Student: The target is a DUF4286 family protein from the Bacteroidota/Chlorobiota group: MIYEVTVRVESHRNGDWVMWIHPHVSRVLATGCFHKATVEQALTNEPADIYEYVIRYSFCHLNDFYRYERDHAAAMRLEGIQFFGNAISATRRLLKQIS

The starting minibinder is: SKERLSSKFMRVLIELIKKLGVKLKRFYEVLFEAYDEVKKEYKEKGANIDFSEIEDEEELKRVFRKIVAYIAGKLLNPKDAEYLERKVEEALSQ

Backbone model:
């Protein structure tokens, strides 16, 4: 199962975000709720002022995700808000592999 | 299977900063300042830089060295600053 976070980043903060996201993802993995993560840049026709990224956290059981949401999610979201404020926006969804 | 240079740089830098007793929030504040200073330097030469778009590893290492030097000078005493710069250089050379 995948917890997918789609992040849109204003271009003037893009380099900061790229430097920050690597250790941030490591901190999310350190919670023990997810066993793998990938970060991918979307190849889009977005305006030059916006970058889009997809972060995918893999987990085995819905209870792993529920534990993350209960114990960690608010703190991890606040880390992003603290540094980037309105320069980033994010949408989130859960995905199940069907093939 | 090889870890990306930017990911390795950030992992090593965070580990060392923690060992040297620097709080993570303070580190990021100074890191973002360092990147702004490096961007200014490149802009004065007619170049814009973005970490996500630097493909040349030697150019990326030059940017990392400038960032580390700024952070070390801002956050650390001279002994710890020399330690940080040396350890990061060792990691970038592997």

Where do they meet?

Tutor: On a mostly helical target surface, with nonpolar Val18, Met19, Trp20, Pro23 and Phe83 among polar Asn14, Asp16, His22 and Arg27. The binder presents its first two helices and a loop. All structures and outcomes here are computed, with no experiment behind them.

Student: Binder Ser7, in the first helix, rests against target His22. What does p.Ser7Thr do?

Tutor: Predicted binding is much weaker, with no reliable pose. Threonine's branch near the backbone may fit poorly here.

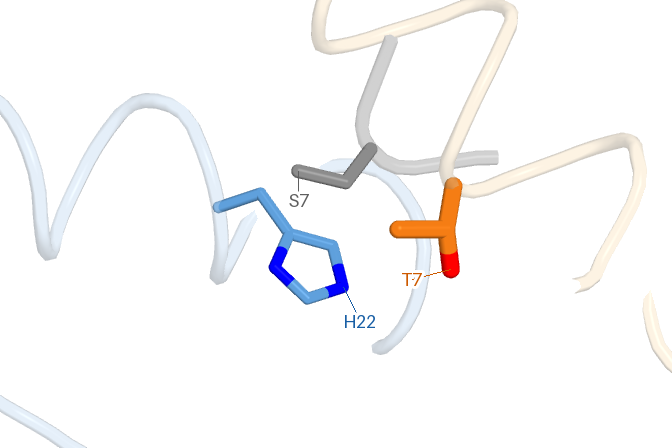
The p.Ser7Thr change by target His22, with the old side chain gray, the new one orange and target residues blue. The close-ups each come from a single predicted structure, whose polar contacts are dashed; some don't hold up in repeat predictions, and the text doesn't count them.

Student: In the second helix, Phe32 contacts target Asp16 and Phe83; in the third, Ile67 grazes target Met19. What about p.Phe32His with p.Ile67Leu?

Tutor: Computed binding falls sharply, and the binder's placement is uncertain. Neither change can be blamed alone.

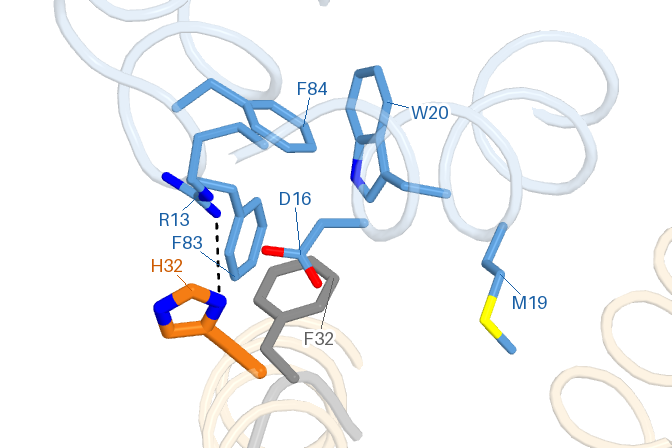
The p.Phe32His change near target Asp16 and Phe83.

Student: Second-helix Tyr35 lies on target Gly15 and Met19. And p.Tyr35Leu?

Tutor: That is predicted to strengthen binding, and becomes the working design. Leu35 meets target Asp16 and Met19. Binder Phe9 reaches Met19 as Leu31 and Phe51 leave it, so the smaller side chain may let the helices settle differently.

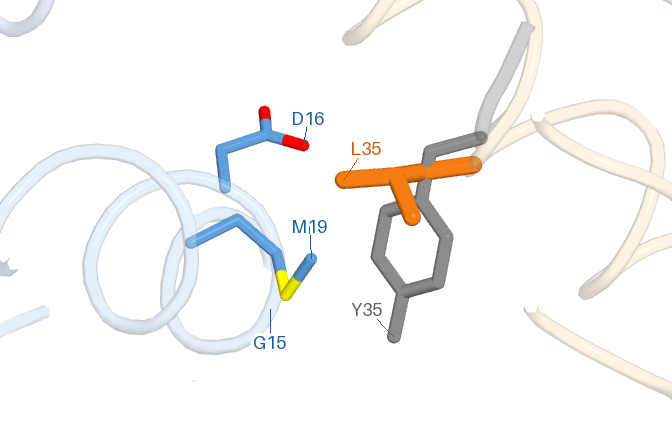
The p.Tyr35Leu change beside target Gly15, Asp16 and Met19.

Student: First-helix Ser6 only brushes target His22. How does p.Ser6Lys fare?

Tutor: Computed binding goes up, so it carries forward. Lys6 leans on His22, probably helped by its longer carbon chain, and binder Glu3 gains a hydrogen bond to that histidine.

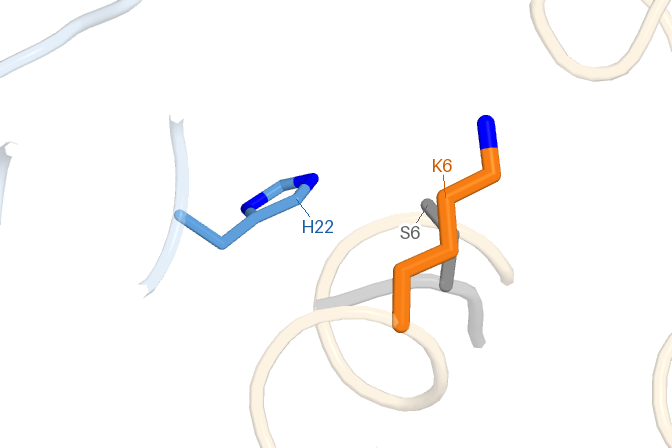
The p.Ser6Lys change beside target His22.

Student: Along that helix, Ile14 touches target Pro23. What about p.Ile14Val?

Tutor: Predicted binding is about the same, and Ile14 stays. Valine still reaches Pro23. Binder Glu3 loses His22, apparently at little cost.

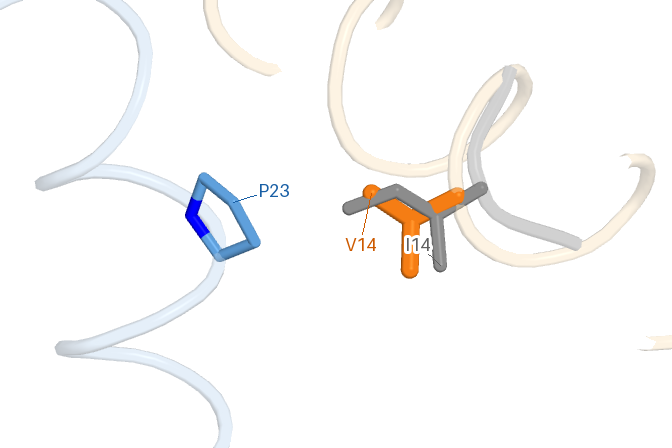
The p.Ile14Val change beside target Pro23.

Student: First-helix Met10 sits against target Met19 and Pro23. And p.Met10Tyr?

Tutor: It is expected to be a far weaker binder, with no dependable pose. A rigid ring probably cannot fit where flexible methionine does.

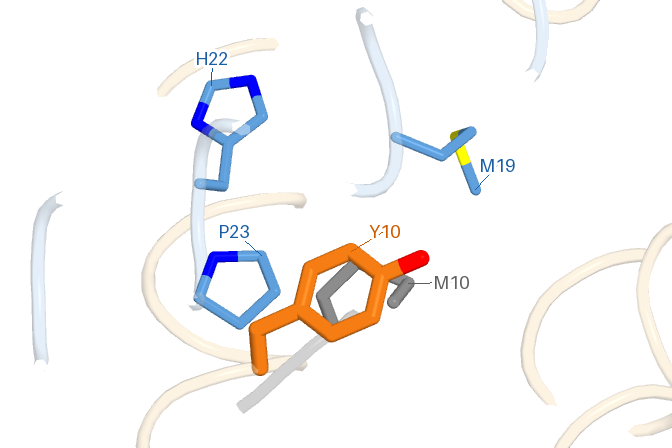
The p.Met10Tyr change near target Met19, His22 and Pro23.

Student: What does p.Phe32Glu do, replacing the ring against target Asp16 and Phe83?

Tutor: It is predicted to destabilize the complex severely, leaving the arrangement unresolved. A negative charge beside Asp16 may be repelled.

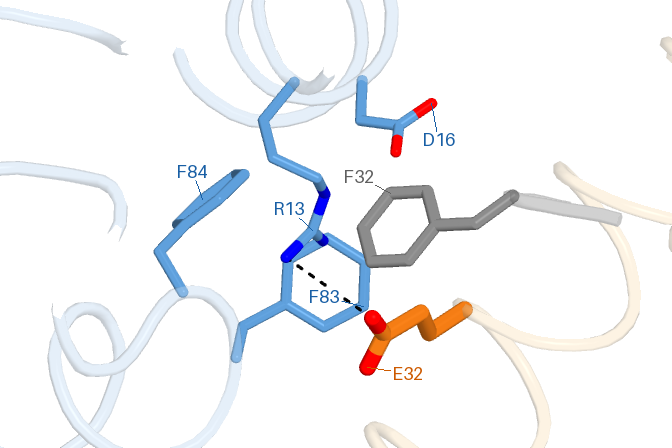
The p.Phe32Glu change near target Asp16 and Phe83.

Student: Leu35 contacts target Asp16 and Met19, and loop residue Ser52 contacts target Val18. What about p.Leu35Val with p.Ser52Met?

Tutor: Predicted binding is far weaker, and no clear pose emerges. Valine may be too short or methionine too bulky; this variant cannot separate them.

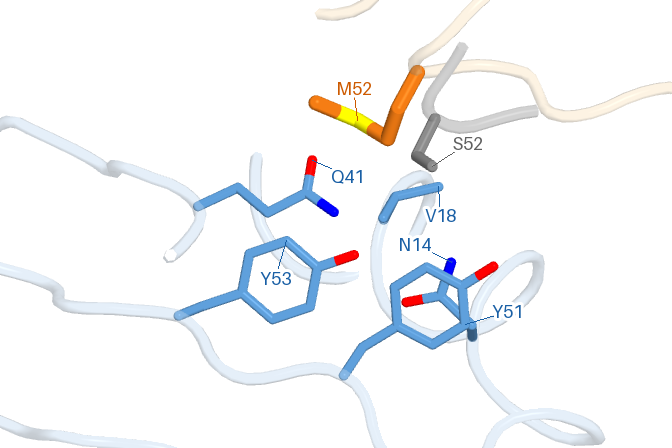
The p.Ser52Met change near target Asn14 and Val18, overlaid on the earlier pose.

Student: Next come p.Phe32Leu, p.Asp50Tyr and p.Glu53Tyr. Phe32 meets target Asp16 and Phe83, while in the loop Asp50 hydrogen-bonds to target Tyr51 and Glu53 skims target Gln41.

Tutor: Computed binding drops steeply. With no trustworthy pose, the contacts cannot explain why.

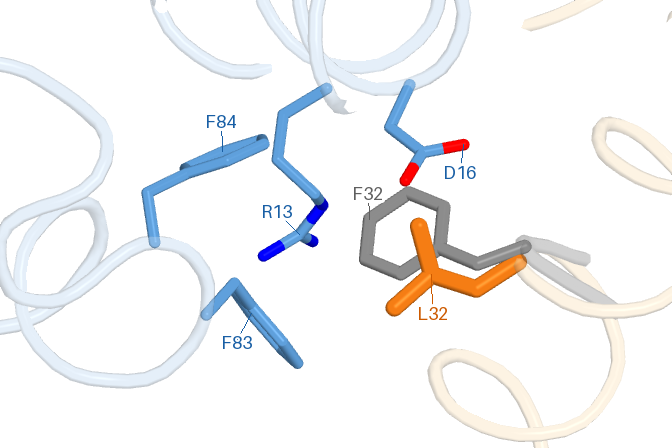
The p.Phe32Leu change near target Asp16 and Phe83, overlaid on the earlier pose.

Student: Phe9 and third-helix Phe64 touch target Met19, and Ile14 touches target Pro23. What about p.Phe9Arg, p.Ile14Phe and p.Phe64Tyr together?

Tutor: They are predicted to weaken binding greatly. Phe14 spans target Pro23, Ser26 and Arg27, but neither Arg9 nor Tyr64 keeps a stable contact. Losing nonpolar cover around Met19 may outweigh that added reach.

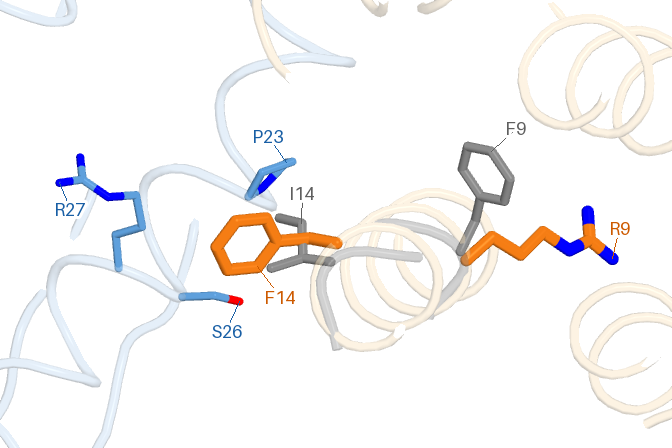
The p.Ile14Phe and p.Phe9Arg changes with target Pro23, Ser26 and Arg27, the old binder overlaid on the new pose.

Student: Lys6 leans on target His22. And p.Lys6Ile?

Tutor: Predicted binding is stronger, making this the working design. Ile6 touches both His22 and target Met19, which plausibly suits its nonpolar side chain. Binder Glu3 loses His22, while Glu53 hydrogen-bonds to target Tyr51.

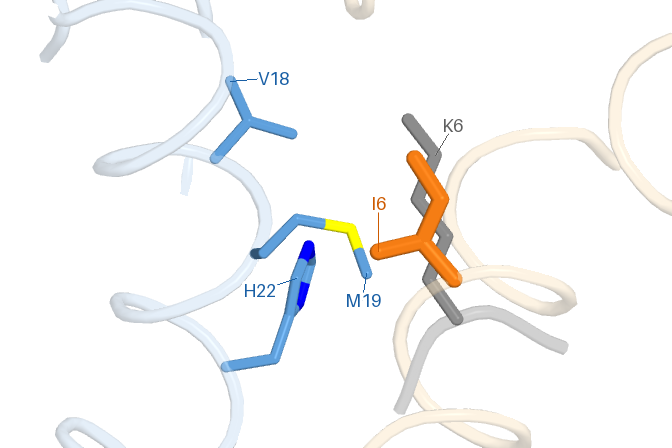
The p.Lys6Ile change beside target Val18, Met19 and His22.

Student: Ile67 just reaches target Met19. What does p.Ile67Val do?

Tutor: Computed binding hardly moves, so Ile67 remains. Valine has no lasting target contact, suggesting that touch matters little.

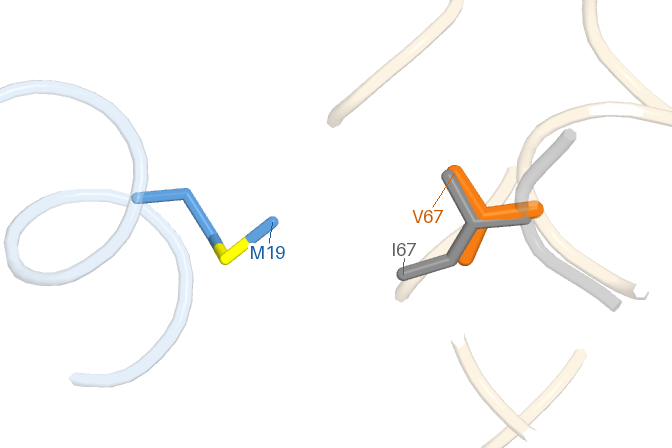
The p.Ile67Val change near target Met19.

Student: How about p.Ser7Ala, where serine rests on target His22?

Tutor: Predicted binding is essentially unchanged, and Ser7 stays. Alanine keeps the contact, and binder Leu31 regains target Met19. Small size seems more important here than the hydroxyl.

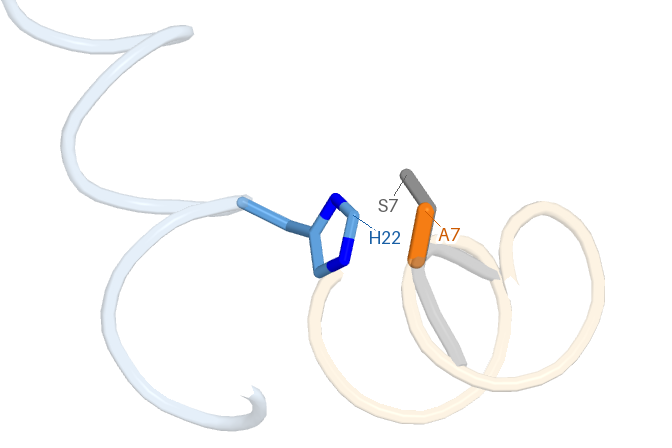
The p.Ser7Ala change beside target His22.

Student: First-helix Glu3 grazes target His22, Phe32 meets target Asp16 and Phe83, and Leu35 meets Asp16 and Met19. What about p.Glu3Ser, p.Phe32Tyr and p.Leu35Val?

Tutor: This variant is expected to be a much weaker binder. The pose shifts, with Ser3 hydrogen-bonding to target Asn14 and Tyr53. Tyr32 keeps only Phe83, and Val35 scarcely reaches Met19. Looser packing along the second helix may be responsible.

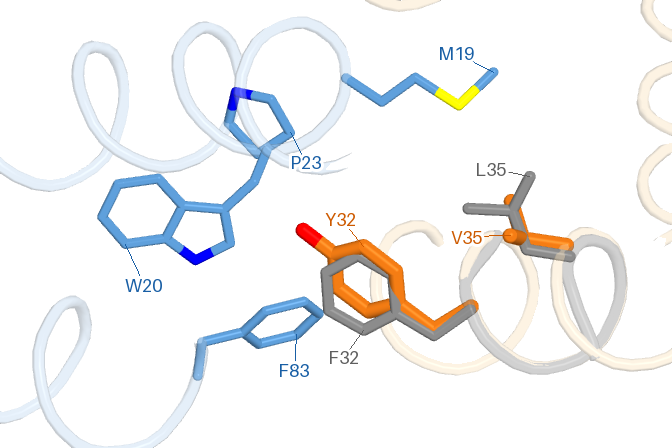
The p.Phe32Tyr and p.Leu35Val changes near target Met19 and Phe83, the old binder overlaid on the new pose.

Student: Ile14 touches target Pro23, and second-helix Leu24 brushes target Arg27. And p.Ile14Tyr with p.Leu24Ala?

Tutor: The pair is predicted to stabilize the complex, and both carry forward. Tyr14 spreads over target Pro23, Ser26 and Arg27, Ala24 settles against Arg27, and binder Ser7 hydrogen-bonds to target His22. Alanine may make room for the ring.

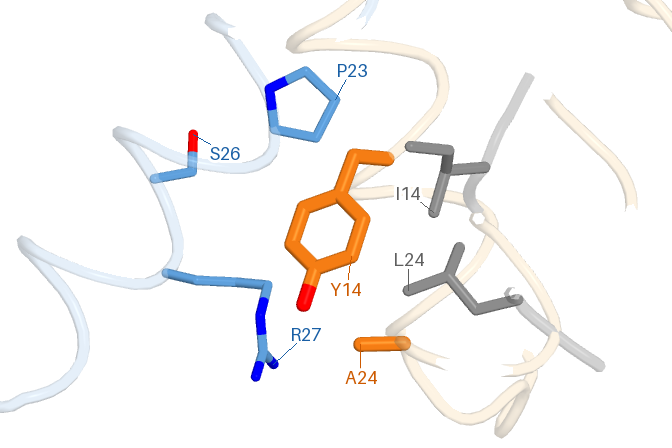
The p.Ile14Tyr and p.Leu24Ala changes beside target Pro23, Ser26 and Arg27.

Student: With Tyr14 across those target residues, what does p.Tyr14Ile do?

Tutor: Computed binding goes down, so Tyr14 stays. Isoleucine reaches only Pro23, Ala24 loses Arg27, and the Ser7 hydrogen bond disappears. This isolates a benefit of tyrosine when Ala24 is present, probably from its broader cover.

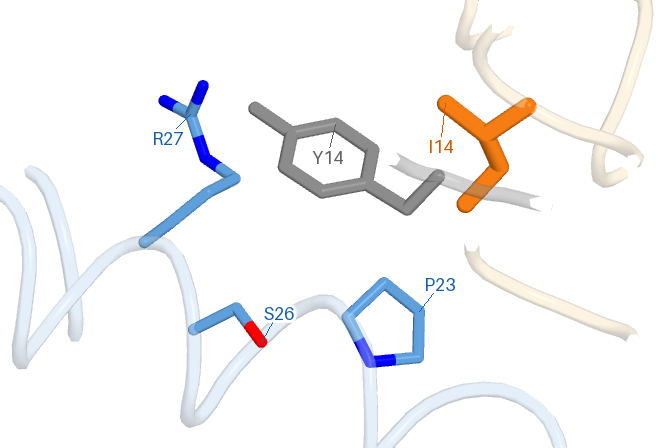
The p.Tyr14Ile change near target Pro23, Ser26 and Arg27.

Student: Ser7 hydrogen-bonds to target His22, second-helix Glu29 skims target Phe83, and Phe32 now contacts target Asp16, Trp20, Phe83 and Phe84. What about p.Ser7Thr, p.Glu29Trp and p.Phe32Tyr?

Tutor: Predicted binding is much weaker, and the binder cannot be placed with confidence. Thr7 was damaging alone earlier, so it may suffice to explain this.

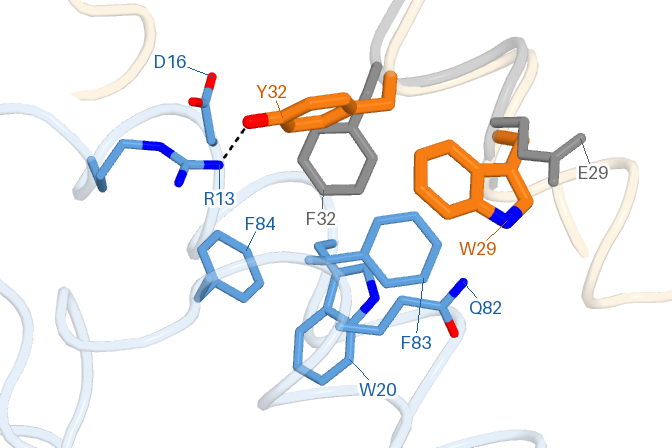
The p.Phe32Tyr and p.Glu29Trp changes near target Asp16, Trp20 and Phe83.

Student: Second-helix Tyr28 lies against target Trp20, Pro23, Arg27, Glu79 and Phe83, hydrogen-bonding to Glu79 and the His24 backbone. Phe32 has the contacts just described, and loop residue Phe51 touches target Gly15 and Met19. What about p.Tyr28Phe, p.Phe32Ser and p.Phe51Tyr?

Tutor: Together they are predicted to strengthen binding, and all are kept. Phe28 retains the packing without the hydrogen bonds, binder Tyr51 keeps Gly15 and Met19, and Ser32 touches only Phe83, which binder Leu31 now also meets. A small residue at 32 may let the helix sit closer, but the contacts do not clearly explain the gain, and no change is isolated.

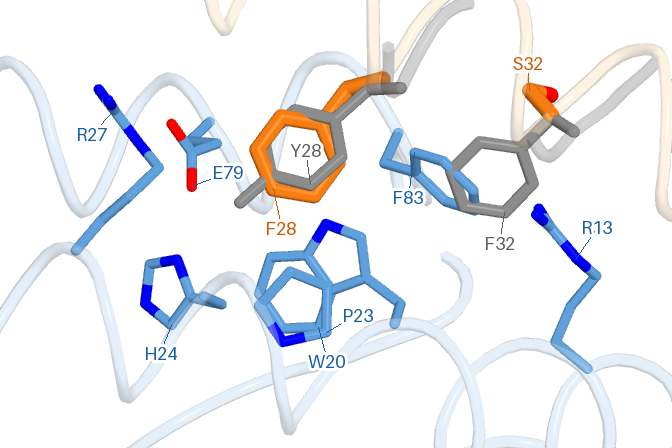
The p.Tyr28Phe and p.Phe32Ser changes near target Trp20, Pro23, Glu79 and Phe83.

Student: Which design is best overall?

Tutor: That last variant, expected to be a far stronger binder than the start, with a confidently modelled interface: SKERLISKFMRVLYELIKKLGVKAKRFFEVLSEALDEVKKEYKEKGANIDYSEIEDEEELKRVFRKIVAYIAGKLLNPKDAEYLERKVEEALSQ

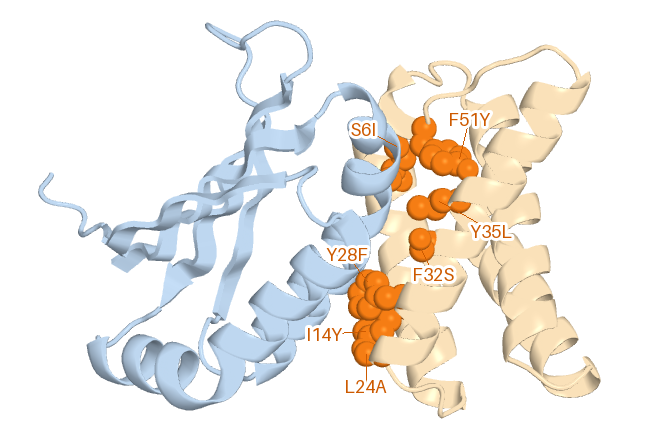
The final complex, with the target pale blue, the binder pale orange and side chains that differ from the start as orange spheres.

Student: So what does this target want from a binder?

Tutor: The predictions favor nonpolar cover for target Met19, from binder Ile6, Phe9, Met10, Leu35 and Phe64. They favor aromatic rings around target Pro23 and Arg27: Tyr14, with small Ala24 nearby, and Phe28, which also reaches target Trp20 and Phe83. Position 7 should stay small against target His22, as serine or alanine.

They disfavor threonine at 7, tyrosine at 10 and glutamate at 32. Valine at 35 and polar replacements at 9 and 64 are suspect, though seen only in combinations. Position 32 seems to depend on context: serine accompanies a predicted gain alongside Phe28 and binder Tyr51, whereas every variant with histidine, leucine or tyrosine there has much weaker computed binding.